Worked Problems in Binding a MoaD/ThiS Family Protein

The target is a MoaD/ThiS family protein from Chloroflexota, a family best known for small sulfur carriers. The site poses two chemical problems at once. One side is a greasy strand and loop, Leu104 to Leu107, running into glycines whose backbone is exposed. The other side is polar and largely basic, with Lys39, His41 and Arg45. A binder must satisfy both. All the structures below are modelled and all the effects on binding are calculated; none has been measured at the bench.

Target sequence: MRIFVIRHSPFAIRHSPFVIRHSSFVIRHLNCLMQIGLKLHSILRDYLPPETKGTTILALPNGATAAHLLAHLKIDRQCSILVNGQEVEDENHLLQDGDEVQMLIILGGGS

The binder is a 74-residue helical miniprotein, and this is the first parent sequence: QHVRITPRLLRILREFVLFAAREMGIPLSEREVERYRRKFAEDVRENFYDEEEVEEYLQIVKENGMYKQEFKNF

Backbone model:
């Protein structure tokens, strides 16, 4: 097998890495960021601009936790957090690109 | 403006209290059910904008088993 001929094959280069290279510059620039979907229920939606109606997509640094998200939103009350439909009890829970996060007030909490 | 507490909403909240107590195996007297319902109604008045939001919230809580957390707060 003549490896340099196969490595120079336009087929392997043309259809995958180089077409995506324009998008891959944007993707590489965004590799330090992740996107999460966010839904704030009930009065918690007041922590977002009213036009969002409590639903938005946020870009956060990779490695951000639920605590970092709460701090970003400036939420200073207790709430329940669901990530991809599953409750998380630890604010240090690591968020990942594409996570769907919901926040809910806690009824009966005495507040 | 916050949600109005209607007789329908009070019935929904009572059914939620009964559902949660049953799921947790906690026997409640009628007086206790009424006390929890009133407490929930006060919290709902303070934290929700309309009845649909309350229904959505309660559905999520039921589906995810989150009612245990709500009862621990009583």

1. Problem: Helix 3 of the binder sets Tyr57 against target Leu104, Ile105 and Leu107, with side-chain hydrogen bonds to the backbone of Ile105 and Leu107. Its neighbor Glu56 packs on target His41. What happens with the swaps Tyr57Met and Glu56Gln together? Solution: The pair is predicted to be severely damaging, and the parent sequence stays. The model no longer finds a bound arrangement it trusts, so there are no new contacts to read. Methionine is greasy but cannot replace tyrosine's hydroxyl hydrogen bonds, a likely part of the loss, though the two swaps are not separated.

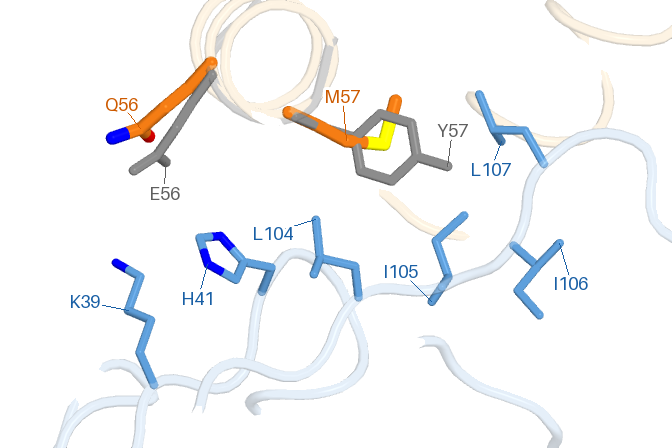
Tyr57Met and Glu56Gln laid onto the earlier design's pose, with old side chains gray, new ones orange, and target residues including His41, Leu104, Ile105 and Leu107 blue. In every panel, a dashed line is a polar contact in that particular model; a bond that most other predictions lack is treated as absent in the text.

2. Problem: Glu53, on helix 3, forms a salt bridge with target Arg45. Glu70, on helix 4, packs on target Ile106 and Leu107 and hydrogen-bonds to the backbone of Leu107. Can the binder accept Glu53Val with Glu70Asp? Solution: This mutant is also predicted to be severely damaging, and the parent sequence is kept. Again no reliable pose emerges. Valine has no charge to offer Arg45, which may explain much of the fall, but the shortened acid at 70 could contribute.

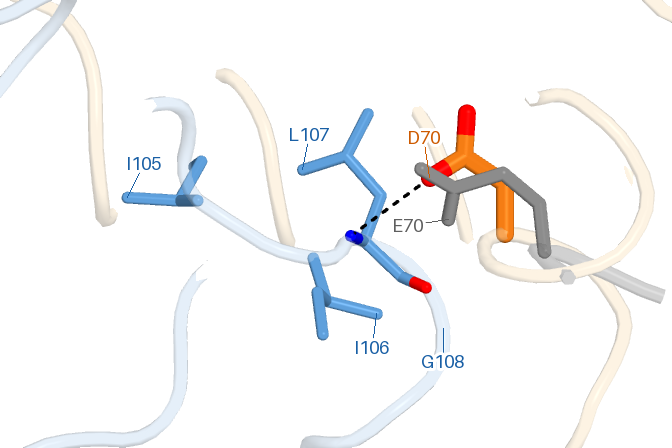
Glu70Asp beside target Ile106 and Leu107.

3. Problem: Four swaps arrive together: Asp43Ala, Ile60Leu, Glu70Pro and Asn73Tyr. Asp43, on helix 2, hydrogen-bonds to the backbone of target Gly108; Ile60 packs on Leu104; Glu70 contacts Ile106 and Leu107; Asn73 has no steady contact. Do they improve the fit? Solution: The set is predicted to be tolerated, with no real change, so none is carried forward. Ala43 and Pro70 pack on Leu107, Leu60 covers His41 and Leu104, and Tyr73 reaches Ile106, Gly108 and Gly109. New greasy contact may offset the lost hydrogen bonds, but the individual effects are hidden.

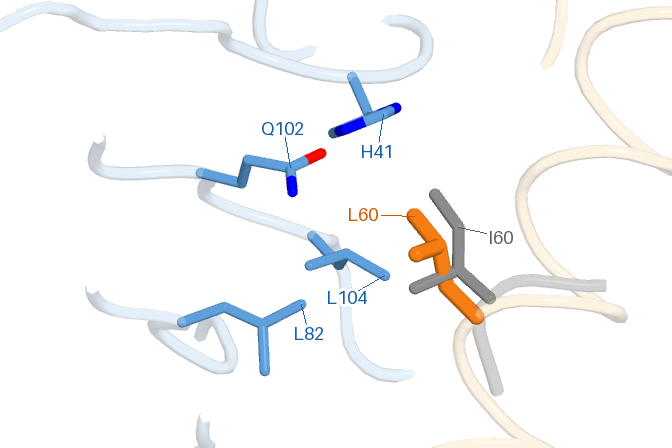
Ile60Leu near target His41 and Leu104.

4. Problem: Phe40, on helix 2, packs on target Leu107 and Gly108. Is its aromatic ring needed, or will Phe40Leu do? Solution: Leucine is predicted to be tolerated, and the parent sequence remains unchanged. Leu40 only grazes Leu107. Asn47 now packs there and Asn73 on Gly108, while Tyr57 loses its hydrogen bond to the Leu107 backbone. The smaller side chain gives up contact, and these gains elsewhere may compensate.

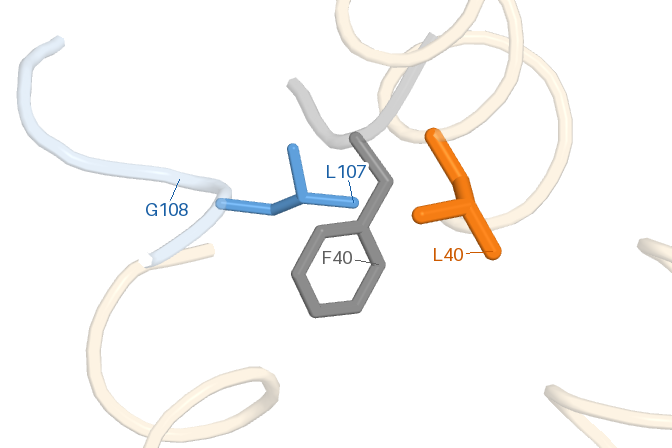
Phe40Leu facing target Leu107 and Gly108.

5. Problem: Binder Lys39, on helix 2, packs on target Gly108. What does a longer, equally positive side chain do in Lys39Arg? Solution: Little changes: the swap is predicted to be tolerated and is not adopted. Arg39 lightly touches Gly110 and Ser111 instead. Since charge is preserved and contact is slight either way, a neutral result is plausible.

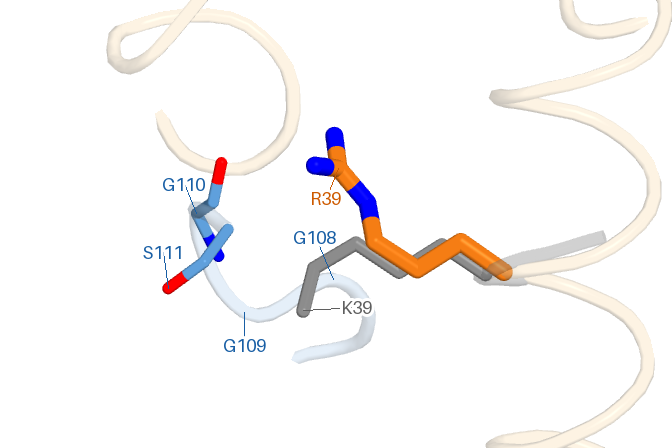
Lys39Arg near target Gly108, Gly110 and Ser111.

6. Problem: Return to Asp43, whose side chain hydrogen-bonds to the backbone of target Gly108. Would the aromatic swap Asp43Tyr serve better beside the greasy loop? Solution: It is predicted to be damaging, and Asp43 stays. Yet Tyr43 packs on Ile105, Leu107 and Gly108 and hydrogen-bonds to the backbone of Ile106. Binder Lys39 loses Gly108, and Asn47 loses its hydrogen bond to target Arg77. Those losses may matter, but the contacts alone do not settle why the mutant fares worse.

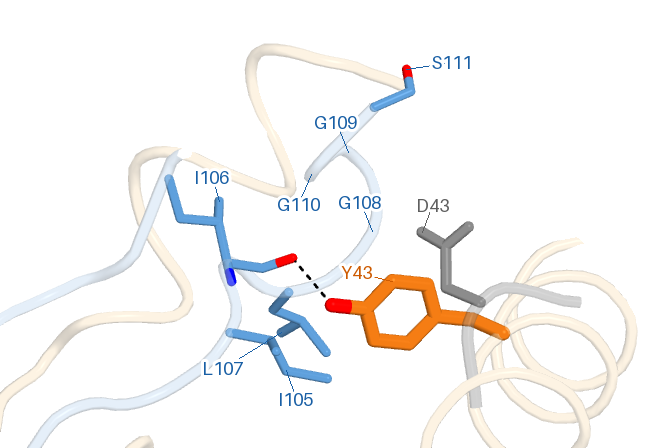
Asp43Tyr against target Ile105, Ile106, Leu107 and Gly108.

7. Problem: Glu53 bridges to target Arg45, while Arg31, on helix 2, has no steady target contact. How does the binder respond to Glu53Asp plus Arg31Lys? Solution: The double mutant is predicted to be tolerated, leaving the parent sequence in place. Asp53 keeps the salt bridge, and Lys31 still touches nothing steadily. Both swaps conserve charge, which fits the flat result.

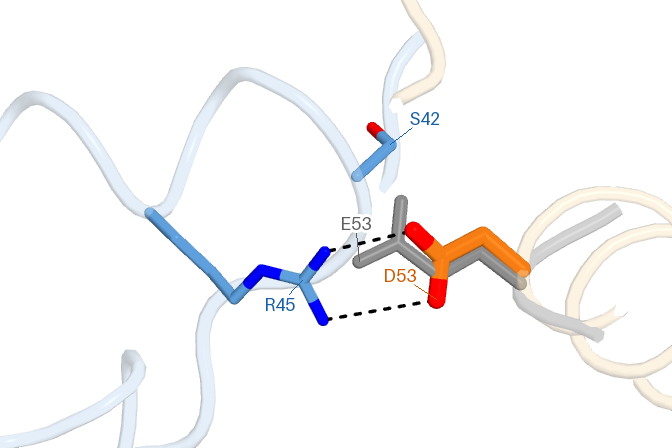
Glu53Asp near target Ser42 and Arg45.

8. Problem: Position 43 still holds Asp, hydrogen-bonded to the backbone of target Gly108. What does the largest aromatic side chain do there, in Asp43Trp? Solution: This single swap is predicted to be advantageous, and Trp43 enters the parent sequence. It packs on Ile105, Leu107 and Gly108 and hydrogen-bonds to the backbone of Gly109. Phe16 joins on Leu107, and Asn73 gains Gly108 and a hydrogen bond to the Leu107 backbone. Tryptophan's broad surface probably suits this greasy, glycine-lined area, even though Asn47 loses its link to Arg77.

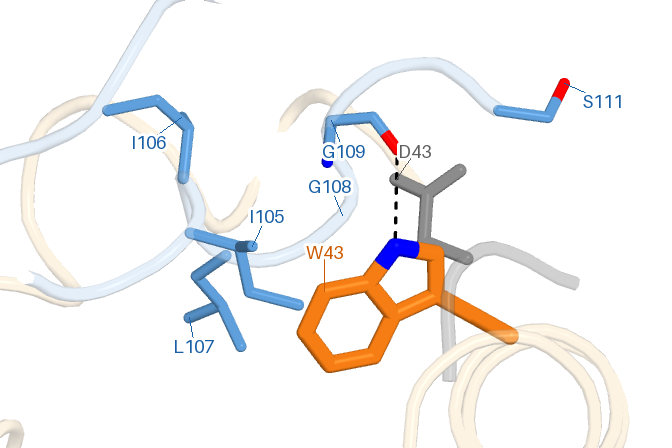
Asp43Trp against target Ile105, Leu107, Gly108 and Gly109.

9. Problem: In the Trp43 parent, Glu53 still bridges to target Arg45, and Tyr67, on helix 4, just grazes Leu107. Are Glu53Ile and Tyr67Ala acceptable together? Solution: They are predicted to be severely damaging, so neither is kept. No dependable bound pose is found. Isoleucine places an uncharged, greasy side chain opposite Arg45, a reasonable suspect, although the loss of Tyr67 is not tested separately.

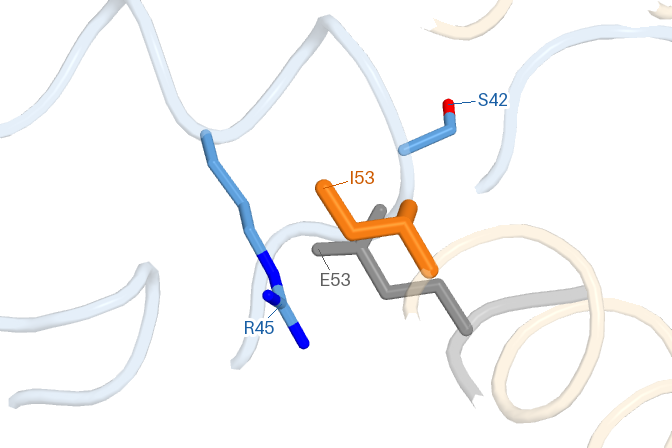
Glu53Ile near target Ser42 and Arg45.

10. Problem: Glu53Asp returns, now beside Trp43 and paired with Glu23Lys on helix 1. Glu53 holds target Arg45; Glu23 has no steady contact. Does the new setting matter? Solution: The pair is predicted to be advantageous, and both swaps are carried forward. Asp53 keeps its salt bridge, packs on His41 and Arg45, and hydrogen-bonds to His41 and to the backbone of Ser42. Asp50 also bridges to Arg45. The shorter acid may fit this polar corner more closely, but Lys23 could share the credit.

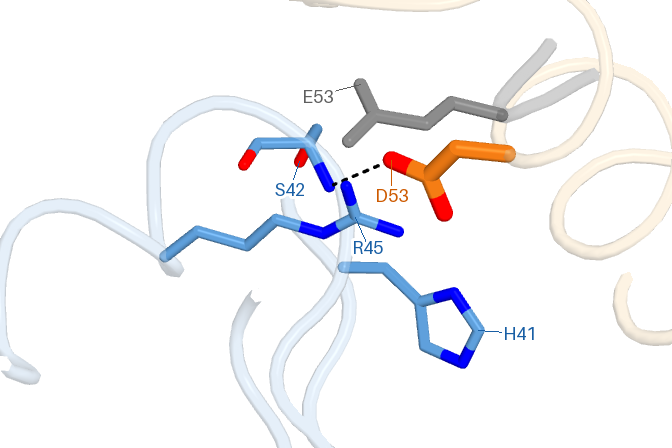
Glu53Asp among target His41, Ser42 and Arg45.

11. Problem: Four helix 2 swaps come next: Arg31Lys, Arg37Gln, Phe40Val and Glu46Lys. Phe40 packs on target Leu107, Glu46 barely meets Ile43, and the other two make no steady contact. Is the greasy contact at 40 worth keeping? Solution: The group is predicted to be advantageous, and all four swaps join the parent sequence. Val40 loses Leu107, Lys46 still only brushes Ile43, and residues 31 and 37 remain without contact. The listed contacts do not explain the gain, and no one swap can claim it.

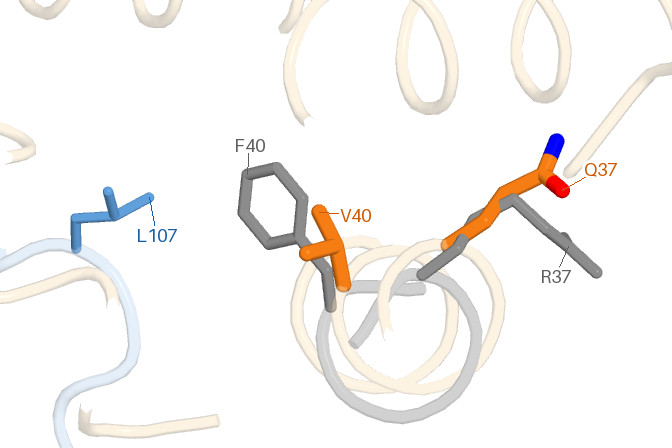
Phe40Val and Arg37Gln, with target Leu107.

12. Problem: This mutant combines Asn47Asp, Asp53Glu, Glu56His and Glu70Asp. Asn47, on helix 2, shares a backbone-to-backbone hydrogen bond with target Ile43 and packs on Ile105. Asp53 grips His41, Ser42 and Arg45; Glu56 bridges to Lys39; Glu70 packs on Ile106 and Leu107. Can all four change? Solution: The combination is predicted to be severely damaging and is dropped. Asp47 keeps the backbone bond and gains a salt bridge with Arg77. Glu53 retains only Arg45, His56 grazes His41, and Asp70 holds Leu107 alone. Lost polar contacts around 53 may weigh heavily, but the blame is shared.

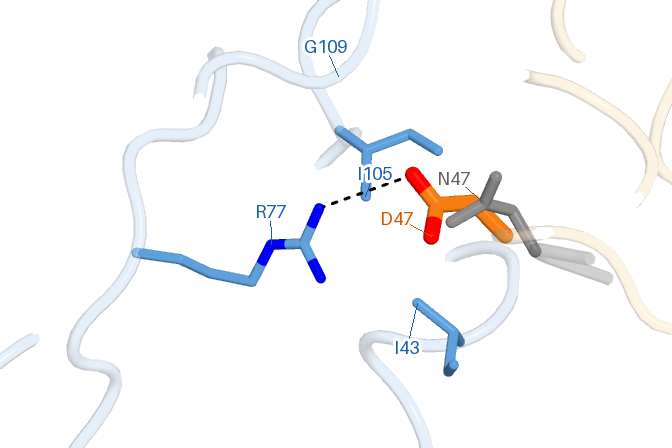
Asn47Asp near target Ile43, Arg77 and Ile105.

13. Problem: Trp43 packs on target Ile105, Leu107 and Gly108 and hydrogen-bonds to the Gly109 backbone. Can a smaller aromatic replace it, in Trp43Tyr? Solution: No: the swap is predicted to be severely damaging, and Trp43 stays. Tyr43 touches the same three residues, but its hydrogen bond goes to the Ile106 backbone, and Asn73 loses its bond to the Leu107 backbone. Tyrosine's smaller surface may matter, though the modest contact changes do not fully account for so large a fall.

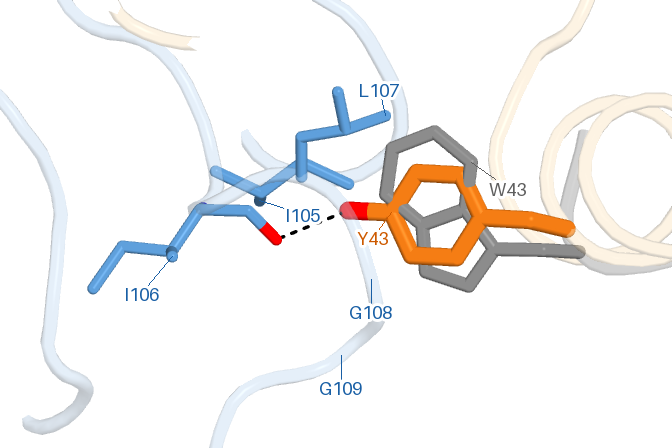
Trp43Tyr against target Ile105, Ile106, Leu107, Gly108 and Gly109.

14. Problem: Now Asp53Ser, Asn64Gln, Glu70Ala and Asn73His appear together. Asp53 holds target His41, Ser42 and Arg45; Asn64, late in helix 3, grazes Leu82, Gly85 and Glu87; Glu70 packs on Ile106 and Leu107; Asn73 packs on Gly108 and hydrogen-bonds to the Leu107 backbone. What is the net effect? Solution: The mutant is predicted to be damaging, and the parent sequence stands. Ser53 keeps just a hydrogen bond to Arg45, Ala70 touches only Leu107, and His73 only Gly108. Gln64 gains Leu82 and a hydrogen bond to the Gly85 backbone. Losing the negative charge at 53 is one likely cost among several.

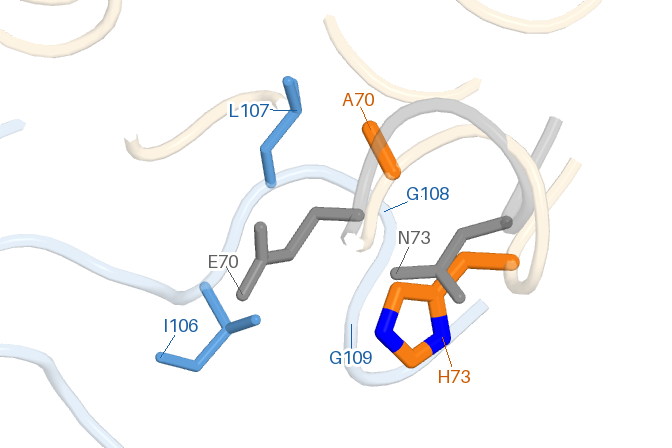
Asn73His and Glu70Ala near target Ile106, Leu107 and Gly108.

15. Problem: Phe16Val, Tyr57Ala, Glu70Arg and Asn73Ser strike the greasy side. Phe16, on helix 1, packs on target Leu107; Tyr57 covers Leu104, Ile105 and Leu107 with two backbone-directed hydrogen bonds; Glu70 and Asn73 also hold Leu107. Does the interface survive? Solution: The set is predicted to be severely damaging and is rejected. Val16 and Ser73 make no steady contact, Ala57 merely brushes Leu104, and Arg70 keeps Ile106 and Leu107. Alanine removes both the ring and the hydroxyl of Tyr57, probably a major loss, but not an isolated one.

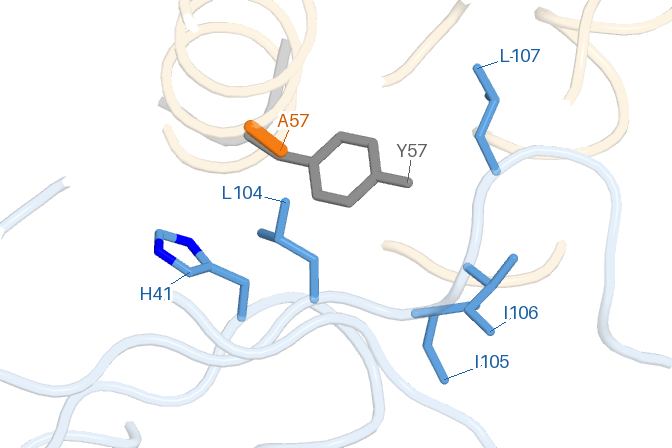
Tyr57Ala near target Leu104, Ile105 and Leu107.

16. Problem: Glu56, on helix 3, forms a salt bridge with target Lys39. What if its side chain is removed, by Glu56Gly? Solution: The swap is predicted to be tolerated, and Glu56 is retained. Gly56 only skims His41. The lost salt bridge therefore appears to contribute little overall, perhaps because charged groups at such a site can interact with water instead.

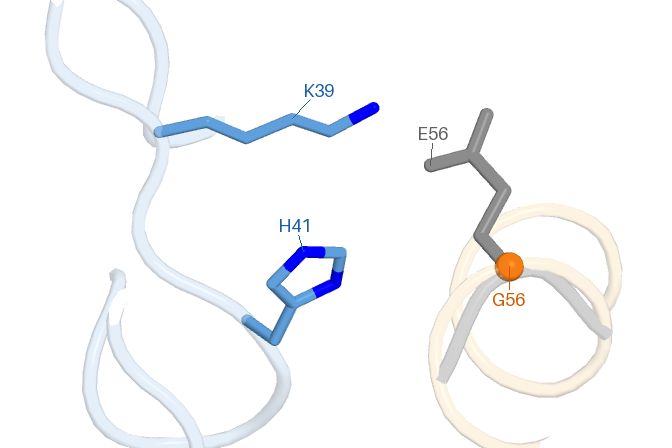
Glu56Gly near target Lys39 and His41.

17. Problem: Binder Arg45 has no steady contact and Lys46 barely meets target Ile43, while Asp53 and Glu70 hold the polar and greasy sides. What follows from Arg45Lys, Lys46Glu, Asp53Glu and Glu70Phe? Solution: The group is predicted to be damaging, so the parent sequence is unchanged. Glu53 keeps target Arg45 but loses His41 and Ser42, and Phe70 packs on Leu107 without Ile106. The longer acid may fit its corner less well, but four swaps blur the cause.

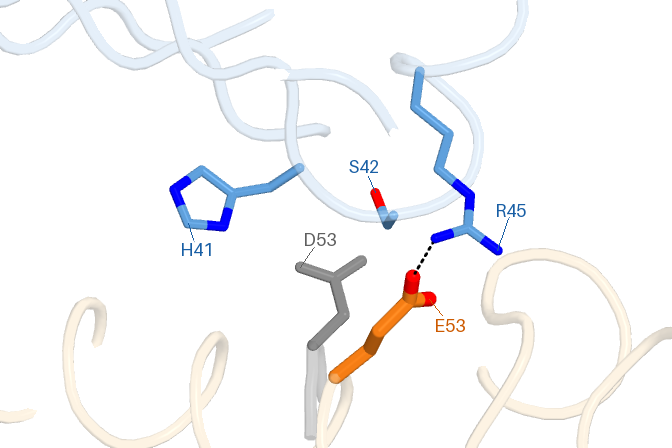
Asp53Glu, from the four-swap mutant, near target His41, Ser42 and Arg45.

18. Problem: Asp53 bridges to target Arg45, packs on His41 and hydrogen-bonds to His41 and the Ser42 backbone. What does Asp53Glu do alone? Solution: By itself it is predicted to be damaging, and Asp53 stays. Glu53 keeps only the Arg45 salt bridge, and Asp50 loses its own. Charge is unchanged, so side-chain length is the likely issue in this parent.

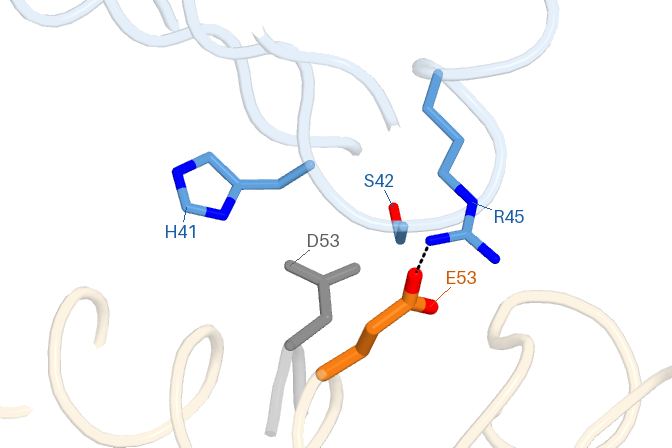
Asp53Glu alone, near target His41, Ser42 and Arg45.

19. Problem: Asn64 grazes target Leu82, Gly85 and Glu87, and Glu70 packs on Ile106 and Leu107. Do Asn64Arg and Glu70Asp add anything? Solution: The pair is predicted to be tolerated, and neither swap is adopted. Arg64 packs on Leu82 and hydrogen-bonds to Gln86 and the Gly85 backbone; Asp70 keeps both its partners. Ile60 and Met66 lose Leu82, which may cancel the gain.

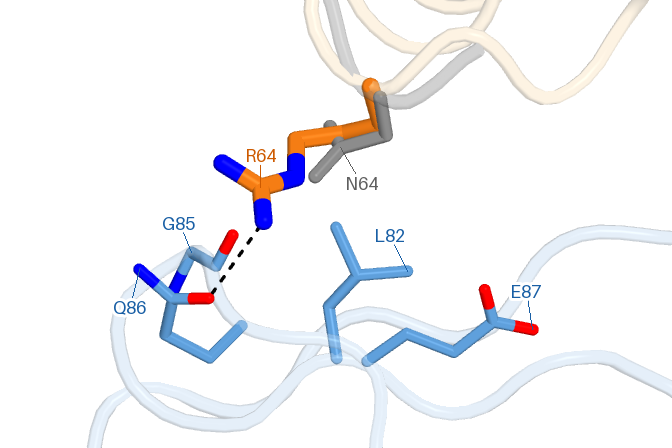
Asn64Arg near target Leu82, Gly85, Gln86 and Glu87.

The overall best is the parent sequence left by problem 11, carrying Glu23Lys, Arg31Lys, Arg37Gln, Phe40Val, Asp43Trp, Glu46Lys and Glu53Asp. It is predicted to be far better than the starting design: QHVRITPRLLRILREFVLFAARKMGIPLSEKEVERYQRKVAEWVRKNFYDEEDVEEYLQIVKENGMYKQEFKNF

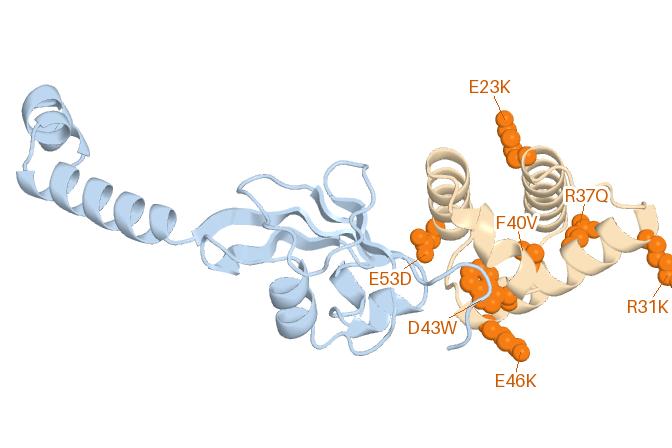
The whole final complex, target pale blue and binder pale orange, with side chains that differ from the start as orange spheres.

What does this target want from a binder? The predictions favor a large aromatic at 43, specifically Trp, against Ile105, Leu107 and the glycines; Tyr fares worse than either Asp or Trp there. They favor keeping Tyr57, which joins greasy contact to hydrogen bonds, though its replacements were tested only in company. At 53 they favor a short acid facing His41, Ser42 and Arg45. Asp beats Glu once Trp43 and the later swaps are present, although the two were about equal in the starting design. Val, Ile and Ser at 53 appear only in losing groups, so uncharged side chains there are best avoided.

Other positions are more forgiving. Leu is tolerated at 40, and Val there belongs to a winning group; Arg is tolerated at 39 and Gly at 56. Position 70 accepts Asp alongside Asn64Arg, and its other replacements remain unresolved. Asn47 and Asn73 are sensible to keep for their contacts, but neither was tested alone. The wider lesson is to match the greasy strand with broad aromatic surface and the basic corner with a well-sized acid, and to remember that added contacts do not guarantee a better prediction.